Q: The target is a bacterial antibiotic biosynthesis monooxygenase.

Target sequence: MIALWVSVKIKPEKRAEFLEIIKHDAEHSVADEPGCFRFEVLEDSEEPNHFYFNEVYKDQDALAHHRTTPHFKLWADKNPELLAAPVGRTLANIEIAEHKH

Starting minibinder sequence: SMEQLREIGRQVVHAYLAEIAGFAPKVREFIVDFFLEKAPTASPEEQEQFLRELRELAREGGDNPDDVVFLAKEMLTNFAYEKRRLEEALRQ

Modelled complex:
Amino acid sequence: MIALWVSVKIKPEKRAEFLEIIKHDAEHSVADEPGCFRFEVLEDSEEPNHFYFNEVYKDQDALAHHRTTPHFKLWADKNPELLAAPVGRTLANIEIAEHKH
Amino acid sequence: SMEQLREIGRQVVHAYLAEIAGFAPKVREFIVDFFLEKAPTASPEEQEQFLRELRELAREGGDNPDDVVFLAKEMLTNFAYEKRRLEEALRQ
């Protein structure tokens, strides 16, 4: 399994539109993509409108599939208007996955 | 068809616009030109040459070469995935 962490900074006046679009992306990613195991949207605890996406996929093909979906493409279409800065990203293998039962 | 492969290139560039926007202009242009013009017919050897040249451009432009090459490799994987989907669809 792989994890993709994305760091985005959103224009303050675009916050509401961003949350609507990314909620749609996250909900459909988990519901409609068998290879998407997690899509969390977090906001930095100190910096308003600085968000993180915590995405988990089965493998590289599942991540590639995600980028072909209508819900991802909506985000890709709109994000130039929403972003205040270039995105940051980190891709990693999940080596340890402990969860509270 | 070649037109469908070129469309895949456009879609991959579109899917990664947010990520490449932070790179130096020459680095961005080199990535975009490769995926729009060369990726449809690029051999594995041509892909490796693209990555080598991209690493040098990133270094010259002040970008982290490892970050730039890593992203370009993911874009190549995405292109290959879409091409496989197209080829499977055409078989039916």
């Amino acid at each position: 399994m792989i994890a993709l962490w994305v760091s985005v900074k959103i224009k303050p006046e675009k916050r509401a539109e961003f949350l609507e679009i990314i909620k749609h992306d996250a909900e459909h990613s988990v519901a409609d993509e068998p290879g998407c195991f997690r899509f969390e949207v977090l906001e930095d605890s100190e910096e308003p409108n600085h968000f993180y996406f915590n995405e988990v996929y089965k493998d590289q093909d599942a991540l590639a599939h995600h980028r072909t979906t209508p819900h991802f493409k909506l985000w890709a279409d709109k994000n130039p208007e929403l972003l205040a800065a270039p995105v940051g990203r980190t891709l990693a293998n999940i080596e340890i996955a402990e969860h509270k039962h | 068809s070649m037109e469908q492969l070129r469309e895949i290139g456009r879609q991959v560039v579109h899917a990664y616009l947010a990520e490449i926007a932070g790179f130096a202009p020459k680095v961005r242009e080199f990535i975009v030109d490769f995926f729009l013009e060369k990726a449809p017919t690029a051999s594995p050897e041509e892909q490796e040459q693209f990555l080598r040249e991209l690493r040098e451009l990133a270094r010259e432009g002040g970008d982290n070469p490892d970050d730039v090459v890593f992203l370009a490799k993911e874009m190549l994987t995405n292109f290959a995935y879409e091409k496989r989907r197209l080829e499977e669809a055409l078989r039916q």

A: All structures and effects on binding described here are computed predictions, not laboratory measurements.

Q: What does the first round, Y16F/E74A in the binder, do?

A: The predicted effect is negative, so the starting design remains the parent sequence, the best so far and the basis for new mutations. In it, binder Y16 rests against target R67, and binder E74 forms a salt bridge with target R89. The mutations remove a hydroxyl and a negative charge. The variant cannot be placed reliably on the target, and either change could be responsible.

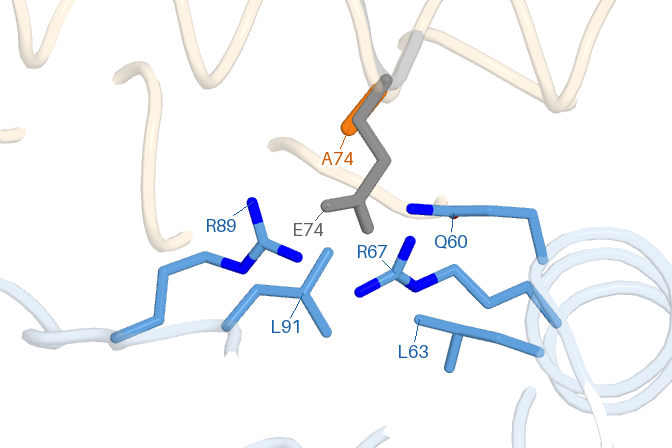
E74A near target Q60, L63, R67, R89 and L91, with the old side chain gray, the new one orange and target residues blue. These views use one predicted model apiece and draw its polar contacts as dashes; the text goes by what most predictions agree on, which may be fewer bonds.

Q: What about E82Q?

A: It is expected to help greatly, and it enters the parent sequence. Both side chains lie against target T68 from the binder's fourth helix, while binder Y81 loses its contact with T68. The contacts don't explain the gain, but a neutral amide of nearly the same shape may suit this spot better than a charge, which is costly to shield from water.

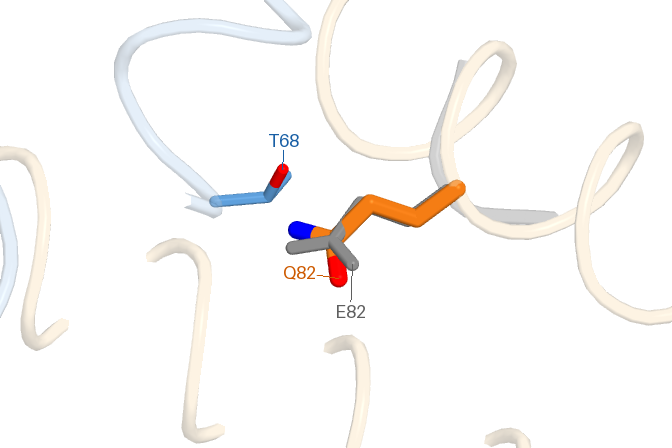
E82Q beside target T68.

Q: How does Q4L/F70Q fare?

A: The predicted effect is positive, and both mutations are kept. Binder position 4 has no stable target contact before or after. On the fourth helix, F70 leans on target L91, whereas Q70 hydrogen-bonds to that strand residue's backbone. Satisfying a backbone polar group may be the benefit, though Q4L could also contribute.

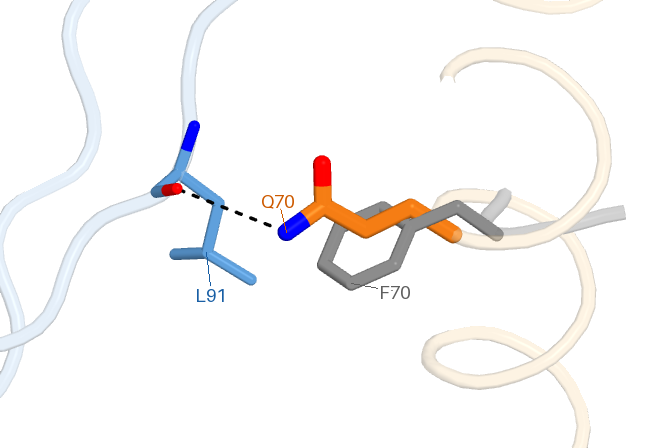
F70Q beside target L91.

Q: And A18R?

A: This is expected to hurt badly and is dropped. On the binder's first helix, A18 fits against target V87. Arginine keeps that contact and reaches target W75 and N79, but brings its positive charge close to target R67. Binder E19 and E74 also lose their contacts with target V87 and L63, respectively. Repulsion and crowding probably outweigh the extra packing.

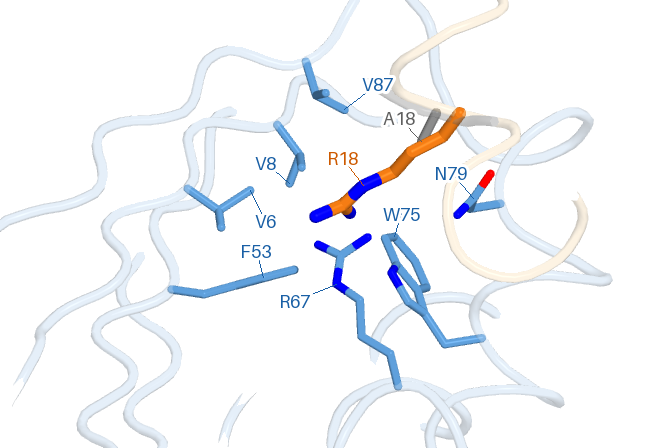
A18R among target residues including R67, W75, N79 and V87.

Q: What happens with Q11D/Y16H/R85E?

A: The predicted effect is negative, so the parent sequence stands. Binder position 11 trades a hydrogen bond to target K73 for a salt bridge, H16 adds a hydrogen bond to the existing packing with target R67, and position 85 gives up glancing contact with target H65 and T68. Despite some gains elsewhere, hydrogen bonds disappear between the binder's A15 backbone and target R67, and between binder N78 and the target's A64 backbone. Those losses may matter, but no single mutation can be blamed.

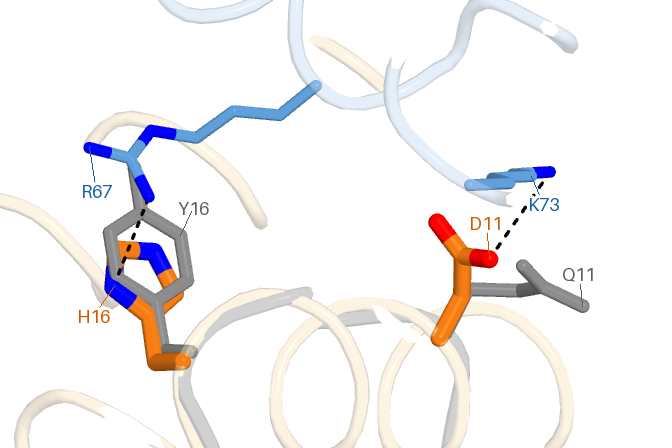
Y16H and Q11D with target R67 and K73.

Q: What does Q11E do?

A: The predicted effect is neutral, and Q11 stays. Its hydrogen bond to target K73 becomes a salt bridge, and binder H14 gains packing against target D77. The charge pair may only just repay the cost of displacing water.

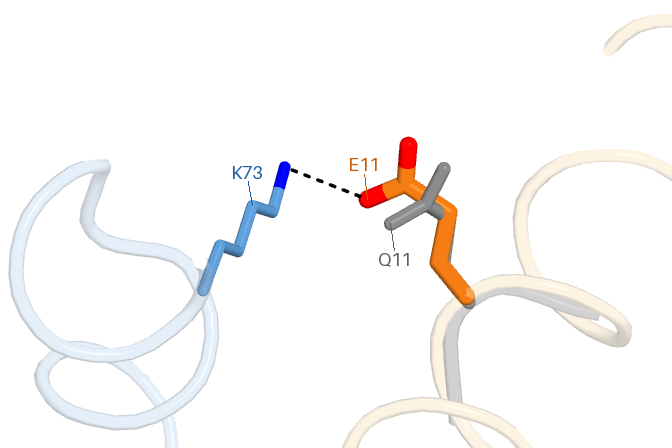
Q11E beside target K73.

Q: How about H14D/Y81R?

A: The pair is expected to hurt severely and is discarded. Binder H14 touches target A76 and hydrogen-bonds to target D77, while D14 only grazes A76. Binder Y81 lies across target D61, A64 and H65, with a hydrogen bond to H65. Arginine keeps the H65 interactions and pairs with D61, but no longer covers A64, and binder R84 loses its own bridge to D61. The ring may fit this helical surface better, though the two mutations aren't separated.

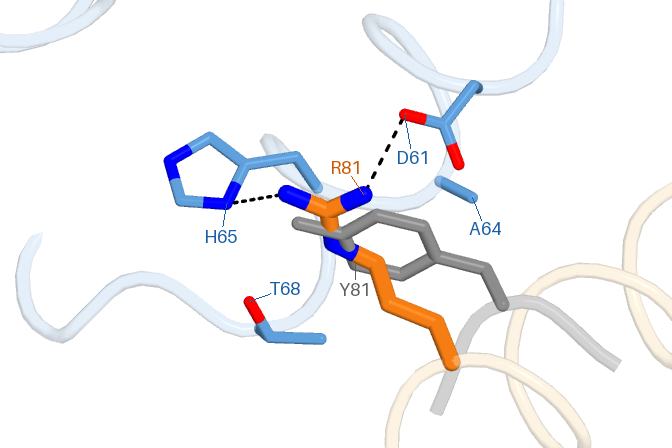
Y81R with target D61, A64, H65 and T68.

Q: What comes of A15M/Y81N?

A: The predicted effect is strongly negative, and neither is kept. Binder M15 retains alanine's backbone hydrogen bond to target R67 and adds packing against target R67, T68 and F72. Binder N81, however, hardly reaches target D61 and A64 and loses H65 altogether. Salt bridges from binder E19 to target R89 and binder R84 to target D61 also go. Losing the tyrosine is again a plausible cause, although methionine's bulk could contribute.

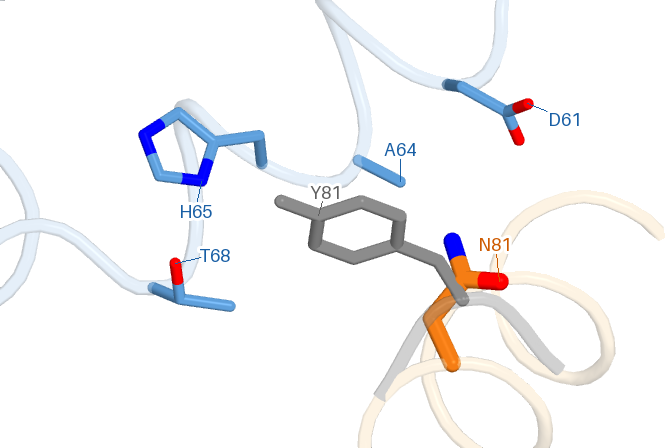
Y81N with target D61, A64, H65 and T68.

Q: And the round with G22K?

A: It is expected to hurt, so glycine stays. In a binder loop, G22 just brushes target P86. Lysine makes fuller contact there, while binder E74 loses touch with target L63. The loop may need glycine's flexibility more than it needs extra contact.

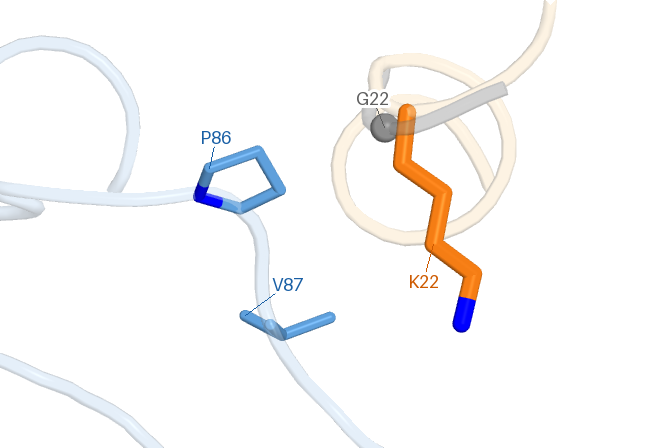
G22K near target P86 and V87.

Q: What is the prediction for E74Y/Q82L?

A: A large negative effect, which leaves the parent sequence unchanged. Binder E74 touches target L63 and pairs with target R89, whereas tyrosine lies against target Q60 and L91, without the salt bridge. Binder L82 still meets target T68 but lacks glutamine's polar tip. Either loss of polar chemistry could matter, as could the vanished hydrogen bonds from binder Q11 and N78.

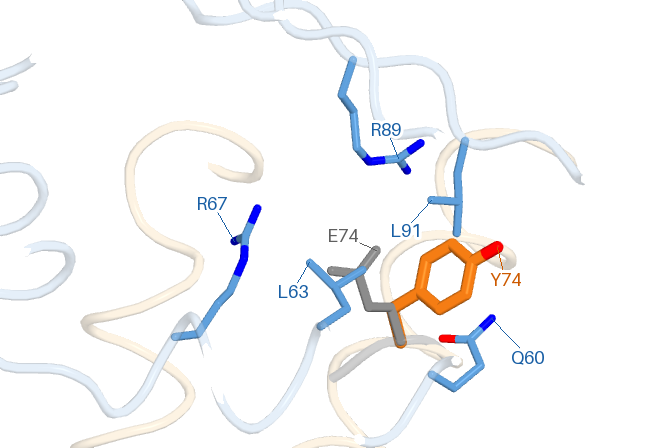
E74Y among target Q60, L63, R67, R89 and L91.

Q: How does Y16S/N78L/R84K turn out?

A: Together they are expected to hurt, and none is retained. Binder position 16 swaps packing against target R67 for a hydrogen bond to it. Binder L78 touches target A64 and R67, but its side chain cannot make asparagine's hydrogen bond to the A64 backbone. Binder K84 fails to keep arginine's salt bridge to target D61, and binder E19 loses its bridge to R67. New packing apparently doesn't make up for these polar links.

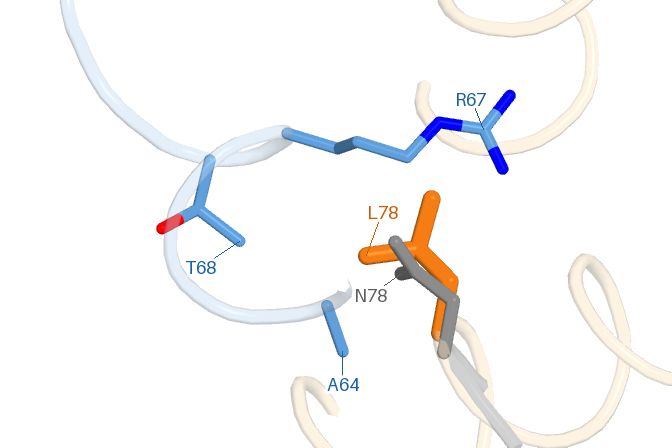
N78L with target A64, R67 and T68.

Q: What about E19D/K26E/A80D?

A: The predicted effect is positive, and this variant becomes the parent sequence. The shorter D19 keeps the salt bridges to target R67 and R89, although both it and binder A18 lose contact with target V87. Binder positions 26 and 80, on the second and fourth helices, have no lasting target contact in either form. A better fit between the arginines or a more negative overall charge might help, but the contacts don't settle it.

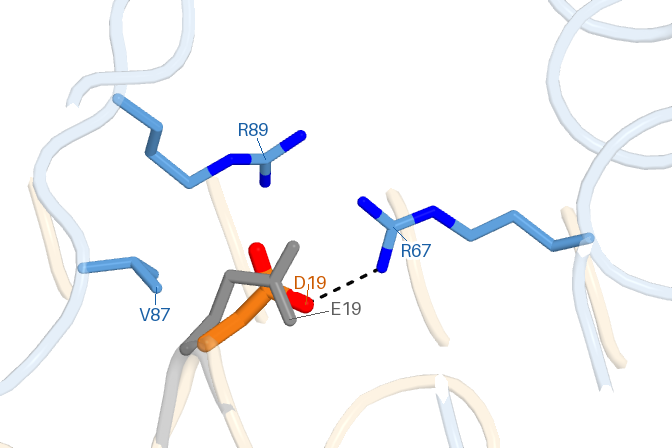
E19D with target R67, V87 and R89.

Q: What does L71G do?

A: It is expected to hurt, so leucine is retained. Binder L71 nestles against target R89, which glycine scarcely reaches. Binder A18 regains target V87, and binder E74 shifts from target L63 to L91. Leucine may support the arginine's hydrocarbon stem, and glycine may also destabilize the fourth helix.

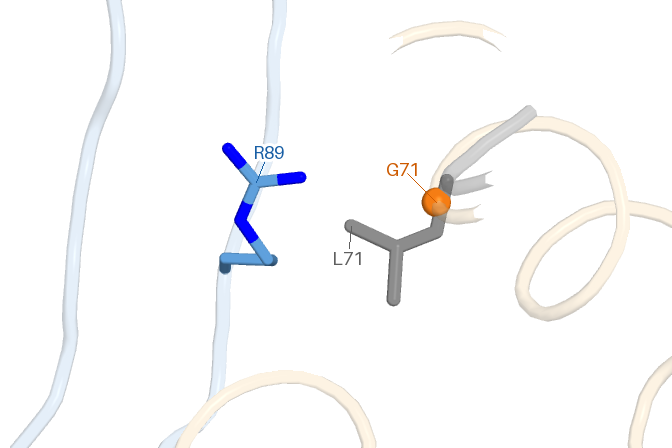
L71G beside target R89.

Q: And E74P/N78D/Y81Q?

A: Here the predicted effect is strongly negative, and the variant is set aside. In the parent sequence, E74 pairs with target R89, N78 bonds to the target's A64 backbone, and Y81 covers target D61, A64 and H65. No dependable arrangement emerges for the variant, so its contacts are unknown. Proline may distort the helix, aspartate cannot donate asparagine's hydrogen bond, and glutamine lacks the ring.

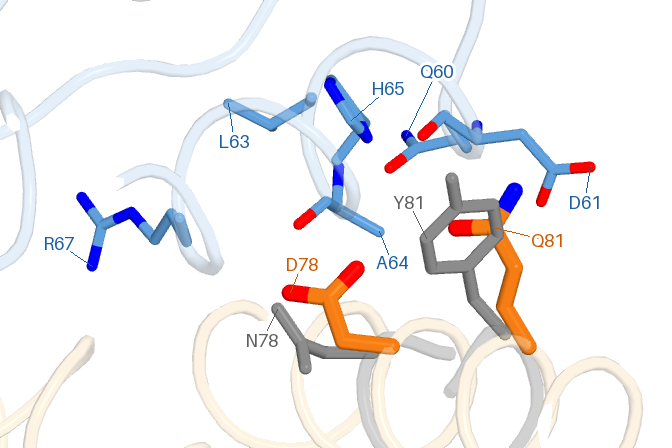
Y81Q and N78D, laid onto the parent sequence's pose, near target D61, A64, H65 and R67.

Q: How does H14G fare?

A: It is expected neither to help nor to hurt appreciably, and histidine stays. Binder H14 lies against target A76 and D77 and hydrogen-bonds to D77, while glycine only skims A76. Those interactions seem to contribute little overall.

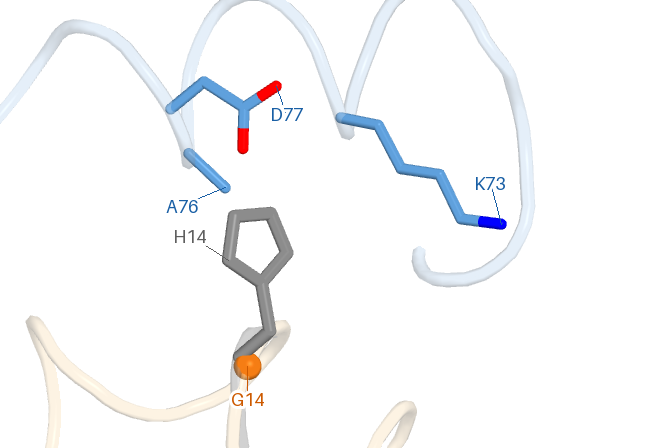
H14G near target K73, A76 and D77.

Q: What happens with Q82H?

A: The predicted effect is sharply negative, so glutamine remains. Both residues touch target T68. Binder Y81 regains contact with T68, and binder Q11 loses its hydrogen bond to target K73. These shifts don't readily explain so large a drop, though a rigid ring may fit less well than a flexible amide.

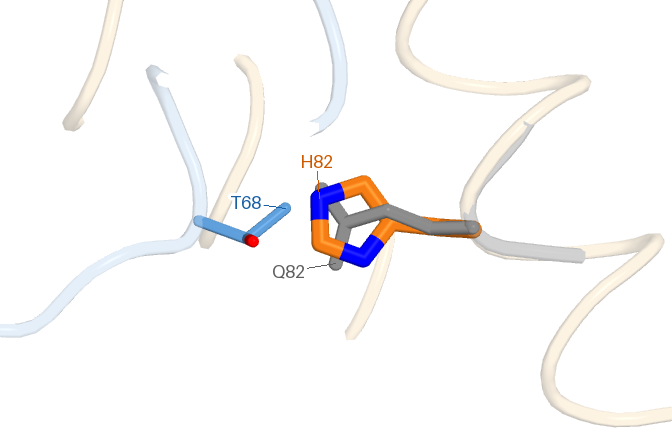
Q82H beside target T68.

Q: And Q11Y/H14Y/Y16E?

A: This is expected to hurt a great deal and is not adopted. In the parent sequence, Q11 bonds to target K73, H14 meets target A76 and D77, and Y16 rests on target R67. The variant's placement is too uncertain to assign contacts. Crowding by the new tyrosines and loss of the ring at 16 are both possible causes.

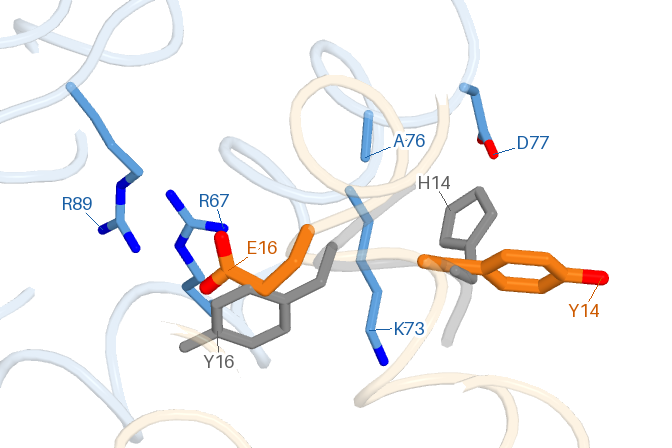
H14Y and Y16E, laid onto the parent sequence's pose, near target R67, K73, A76, D77 and R89.

Q: Which design comes out best overall?

A: The one carrying Q4L/E19D/K26E/F70Q/A80D/E82Q. Its predicted improvement over the start is large, and its interface is modelled with confidence.

Final sequence: SMELLREIGRQVVHAYLADIAGFAPEVREFIVDFFLEKAPTASPEEQEQFLRELRELAREGGDNPDDVVQLAKEMLTNFDYQKRRLEEALRQ

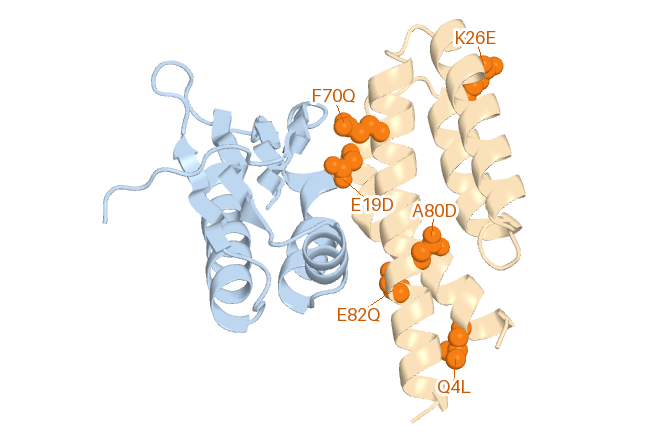
The final complex, with the target pale blue, the binder pale orange and side chains that differ from the start as orange spheres.

Q: What does this target want from a binder?

A: The predictions favor two helices working together around target R67 and R89. On the binder's first helix, an acid at 19 bridges both arginines, while Y16 and the A15 backbone engage R67. On the fourth, an acid at 74 and a leucine at 71 hold R89. Further along, the binder's N78 amide, Y81 ring and R84 charge meet the target helix bearing D61, A64 and H65. Support for binder positions 15, 16, 19, 74, 78, 81 and 84 comes only from contacts and combined mutations. The clearest single preference is glutamine at binder position 82, against target T68, over glutamate or histidine.

Binder position 11 tolerates glutamate, and 14 tolerates glycine. The predictions favor keeping 18 small and the loop glycine at 22. They disfavor a bulky positive residue beside target R67, stripping the side chain from binder position 71, and combinations that give up the binder's E74 or Y81.